Scientist: A tyrosine on one strand of the DUF3515 domain-containing protein offers its ring to a binder, amid leucine, valine and alanine side chains. That protein is our target.

The target sequence: MNFFRHRPRLATGLPALALLLAVSGCSSADDSAHAAVPTPDAKVTDLCRNLHKRLPDTVDGHGRNDPSPRSELTAGWGDPAIILRCGVERPALMDDPQALPVKVNGVGWAYEKRDDGTQVLTTTLRVAYVEVTLPKELAAEGASPLVDFADPVKKAIPEGIAD

The starting minibinder: MVIEINGFEYEVEGVDENLSLEEVFDIYKSLADDSSSFTLILYFFTKKTKKWVNIEIFPNFLR

How do they meet?

Colleague: Every structure and binding effect here is a model's prediction, with no assay behind it. The binder's first helix covers that tyrosine, Tyr111. Its fourth strand pairs with target Lys103 and Asn105, and a loop reaches target Asp60 and Glu141. Each trial mutates the template, meaning the best binder so far.

Scientist: Which way does predicted binding move with Lys48Tyr, Ile57Trp, Leu62Tyr and Arg63Trp?

Colleague: Downward, so the template stays. Binder Lys48, in that loop, forms salt bridges with target Asp60 and Glu141, which tyrosine cannot replace. The other mutations add bulk near target Val102, Met94 and Leu125. The variant has no reliable pose, so either lost charge or crowding could matter.

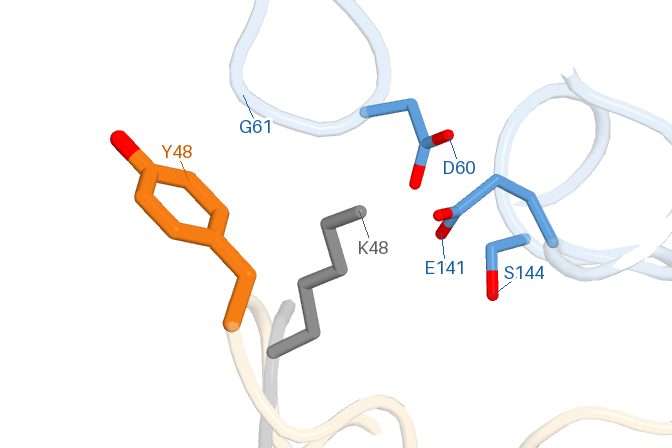
Lys48Tyr near target Asp60 and Glu141, with the old side chain gray, the new one orange and target residues blue. These views use one predicted model apiece and draw its polar contacts as dashes; the description keeps to bonds found in a majority of the models.

Scientist: Does the Ser20Thr, Leu21Phe variant retain less predicted affinity than the template?

Colleague: No, it holds more, and becomes the template. On the first helix, Phe21 keeps leucine's contacts with target Tyr111, Leu121, Gly142 and Ala143 and adds Val102 and Leu146, suggesting a better-filled hydrophobic pocket. Binder Thr20 also settles against target Ala140, so both may contribute.

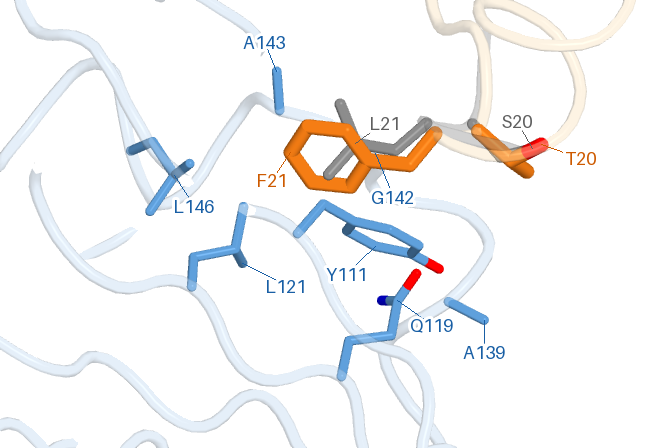
Leu21Phe and Ser20Thr near target Tyr111, Leu121 and Leu146.

Scientist: Are Thr20Val and Phe21Tyr together expected to keep, gain or lose binding?

Colleague: Likely to lose a great deal, so both are dropped. No dependable pose emerges. Tyrosine may push a polar hydroxyl into that greasy pocket, while valine removes one beside target Ala140.

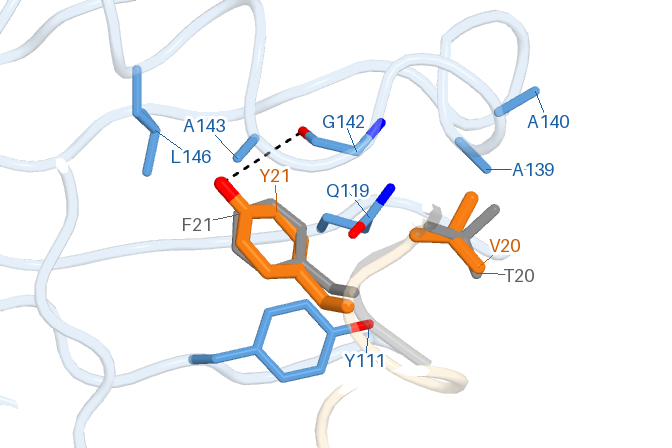
Phe21Tyr and Thr20Val near target Tyr111, Ala140 and Leu146.

Scientist: Briefly: Trp52Asp, Asn54Lys, Ile55Val and predicted binding?

Colleague: They improve it and carry forward. On the fourth strand, positions 52 and 54 keep their backbone hydrogen bonds to target Asn105, while Val55 loosens contact with target Ala143. Elsewhere, binder Asn18 gains a hydrogen bond to target Ser144. These contacts do not clearly explain the gain.

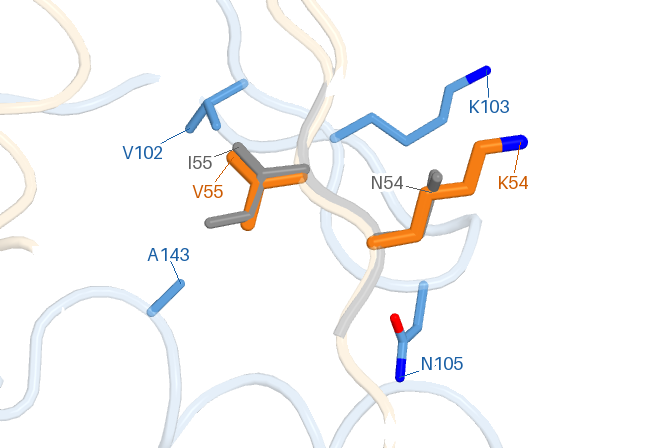
Asn54Lys and Ile55Val near target Lys103, Asn105 and Ala143.

Scientist: Is the Thr49Ser, Lys51Glu variant predicted to bind worse than the template?

Colleague: Yes, far worse, and it is discarded. Binder Lys51 lies against target Val147 and pairs with target Asp148; glutamate loses both contacts, plausibly through charge repulsion. Ser49 also gives up threonine's contact with target Asp60, and binder Asp52 loses its bond to target Asn105.

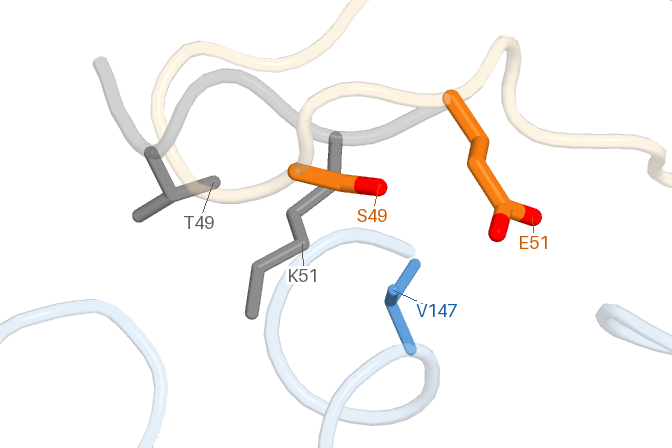
Lys51Glu and Thr49Ser near target Val147, with the old binder laid onto the new pose.

Scientist: In which direction do Thr20Ser, Val53Phe and Glu56Asp take modelled binding?

Colleague: Sharply downward, leaving the template unchanged. Binder Val53 rests on target Val147, where a ring may not fit, and aspartate has less reach than glutamate along target Lys103. Without a trustworthy pose, these remain guesses.

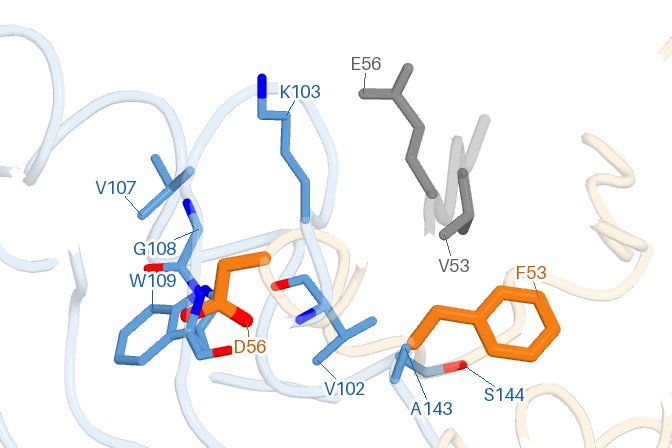
Val53Phe and Glu56Asp laid onto the earlier pose, near target Lys103, Ala143 and Ser144.

Scientist: Do Phe44Leu, Lys51Leu, Glu56Tyr and Phe61Met leave less computed affinity?

Colleague: Yes, much less, and none is kept. Leucine cannot preserve the salt bridge to target Asp148, but the side chains beside target Ser144, Lys103 and Ala99 change too. The binder's placement is uncertain, as is the cause.

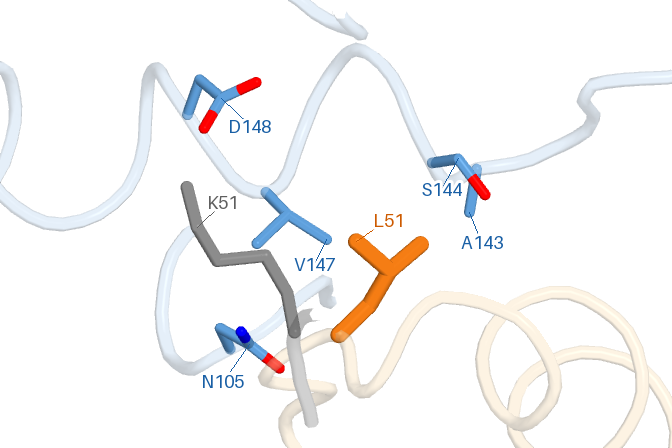
Lys51Leu laid onto the earlier pose, near target Val147 and Asp148.

Scientist: Should we expect Glu22Leu, Lys48Tyr and Val55Ile to keep, gain or lose binding?

Colleague: A large loss is likely, so the template stands. No convincing complex appears. Ile55 merely restores the starting residue, so suspicion falls on the removed salt bridges: binder Glu22 to target Lys113, and binder Lys48 to target Asp60 and Glu141.

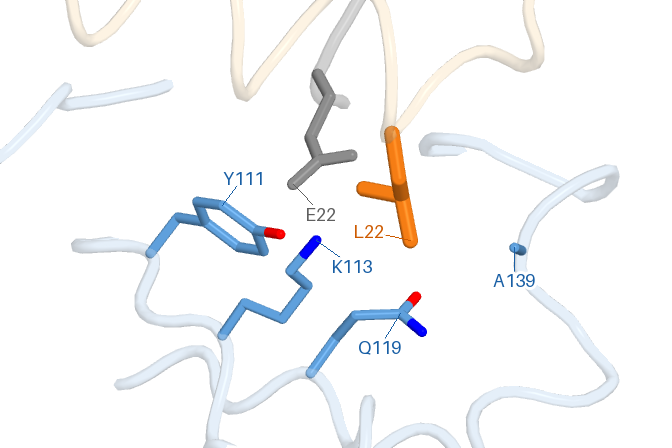
Glu22Leu near target Tyr111 and Lys113.

Scientist: In short, what do Asn18Ile, Thr46Asp, Lys48Arg and Ile57Val do to predicted binding?

Colleague: They improve it, giving a new template. Arg48 keeps both salt bridges and also lies against target Asp60, perhaps helped by its broad charged group. Asp46, on the third strand, hydrogen-bonds to target Ser144 despite that nearby aspartate's like charge. Ile18 loses its own bond to that serine, and Val57 still touches target Leu100.

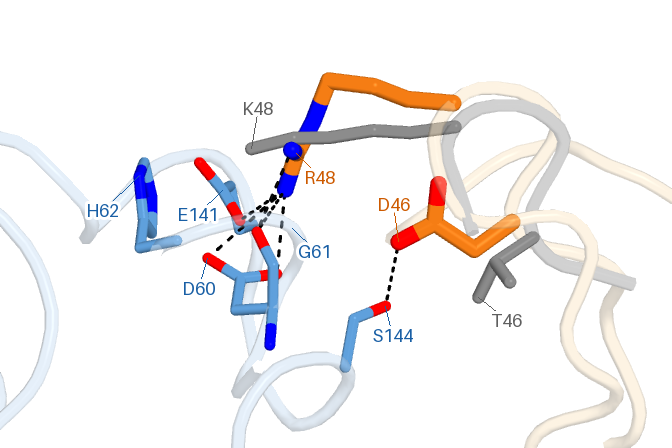
Lys48Arg and Thr46Asp near target Asp60, Glu141 and Ser144.

Scientist: Is modelled binding worse with Leu19Phe, Asp46Pro and Arg48Leu?

Colleague: Yes, much worse, so they are rejected. The new side chains at 46 and 48 cannot supply the hydrogen bond to target Ser144 or the salt bridges, and proline may distort the strand. There is no firm pose to confirm this.

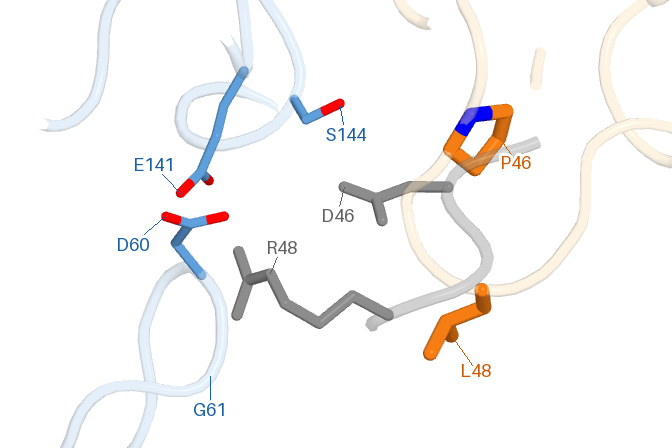
Arg48Leu and Asp46Pro laid onto the earlier pose, near target Asp60, Glu141 and Ser144.

Scientist: Which way does computed binding go with Arg48Leu, Glu56Gln and Arg63Ala?

Colleague: Downward, and the template remains. Leu48 only grazes target Asp60, and the missing salt bridges are the likeliest cause. Gln56 preserves the contacts with target Lys103, while the binder's last residue trades target Ile161 for Pro97.

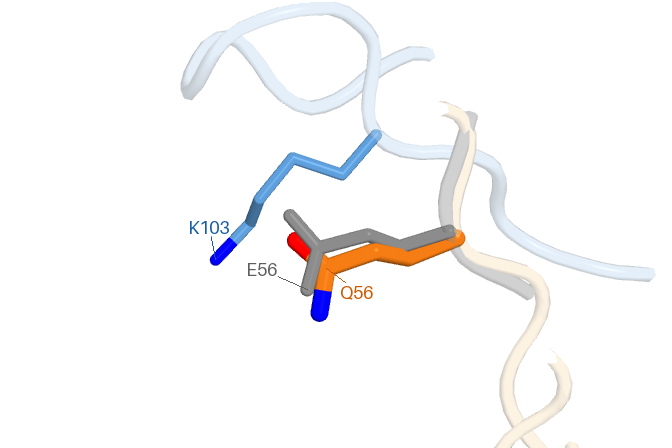
Glu56Gln beside target Lys103.

Scientist: Does a variant with Lys54Glu, Phe58Leu, Leu62Asn and Arg63Gln retain less predicted affinity?

Colleague: No, more, and it takes over as template. Leu58 adds a backbone hydrogen bond to target Pro101, which may extend the strand pairing. Binder Phe61 gains contact with target Met94, Ala99 and Pro101 as positions 62 and 63 loosen their hold. Despite its reversed charge, Glu54 keeps the backbone bonds to target Asn105.

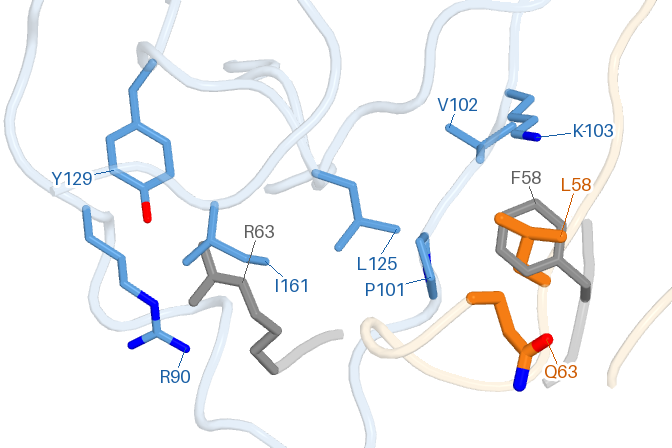
Phe58Leu and Arg63Gln near target Pro101, Lys103 and Leu125.

Scientist: Would Leu19Met, Thr20Val, Val55Leu and Pro59Val be expected to keep, gain or lose binding?

Colleague: Likely to lose heavily, so none carries forward. The contacts explain little: Met19 gains a backbone bond to target Ala143, and Val20 still meets target Ala140, although binder Thr49 and Lys51 lose packing against target Asp60 and Asp148, respectively.

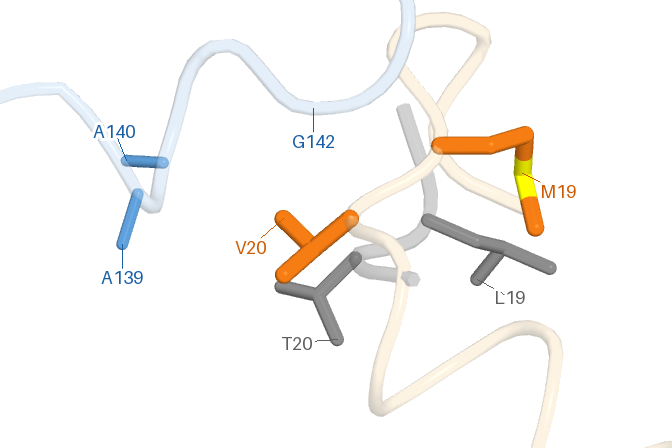
Thr20Val and Leu19Met near target Ala139, Ala140 and Gly142.

Scientist: Briefly: Asp52His, Glu56Thr and binding?

Colleague: No appreciable predicted effect, so the template stays. Both positions hold target Asn105 or Lys103 through the backbone, before and after, which may explain the tolerance.

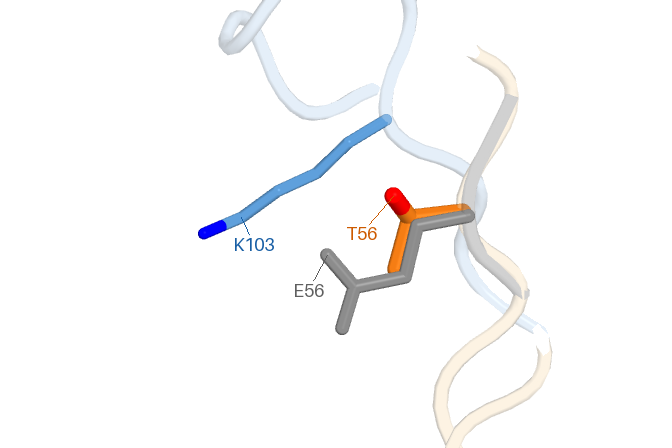
Glu56Thr beside target Lys103.

Scientist: Is predicted binding worse with Arg48Lys, Val53Ile, Leu58Pro and Asn60Ser?

Colleague: Yes, worse, and they are set aside. Lys48 keeps the bridge to target Glu141 but loses target Asp60. Pro58 has no backbone amide hydrogen to donate to target Pro101. These losses may outweigh Ile53's added contact with target Ser144.

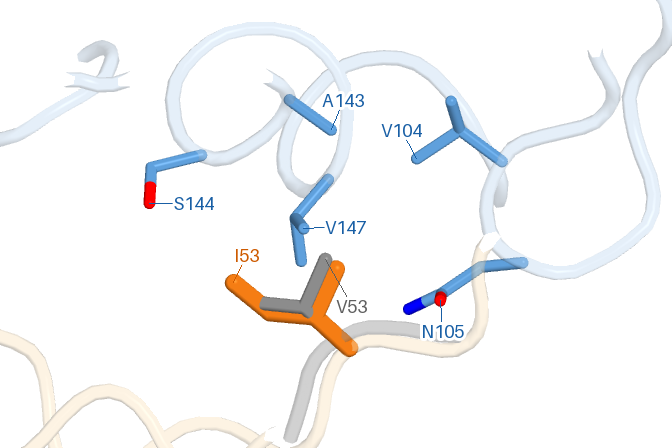
Val53Ile near target Ser144 and Val147.

Scientist: Where does modelled binding head with Glu17Arg, Lys29Arg and Ala32Lys?

Colleague: Upward, and all are kept. On the first helix, Arg29 touches target Leu100 as lysine does, while positions 17 and 32 make no lasting contact before or after. The binder becomes more positive, but the contacts do not explain the improvement.

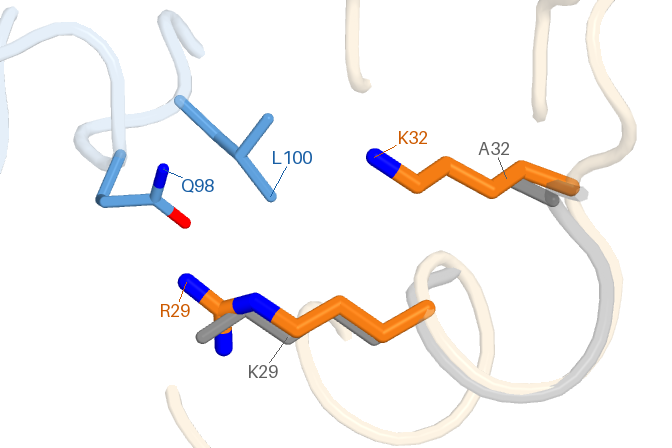
Lys29Arg and Ala32Lys near target Gln98 and Leu100.

Scientist: Which design is best overall?

Colleague: That one, with a confident modelled interface and predicted binding far better than the start's. Its sequence: MVIEINGFEYEVEGVDRILTFEEVFDIYRSLKDDSSSFTLILYFFDKRTKKDVEVEVLPNFNQ

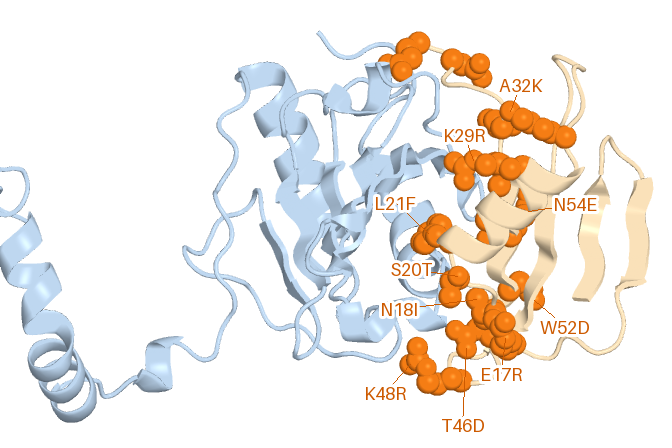
The final complex, with the target pale blue, the binder pale orange and side chains differing from the start as orange spheres.

Scientist: What does this target want from a binder?

Colleague: The mutations come in groups, so individual preferences are inferences. The predictions favor a hydrophobic anchor, binder Phe21 and Phe25, around target Tyr111 and Val102, supported by binder Val53 on target Val147 and binder Phe61 near target Met94.

They also favor complementary charges: arginine at binder position 48 for target Asp60 and Glu141, lysine at 51 for target Asp148, and glutamate at 22 for target Lys113. Binder positions 52, 54, 56 and 58 supply backbone hydrogen bonds along target Pro101 to Asn105, and accept some variety in side chains.

They disfavor variants that remove or reverse those charges, add a hydroxyl to the ring at 21, put an aromatic ring at 53, or place proline at 46 or 58.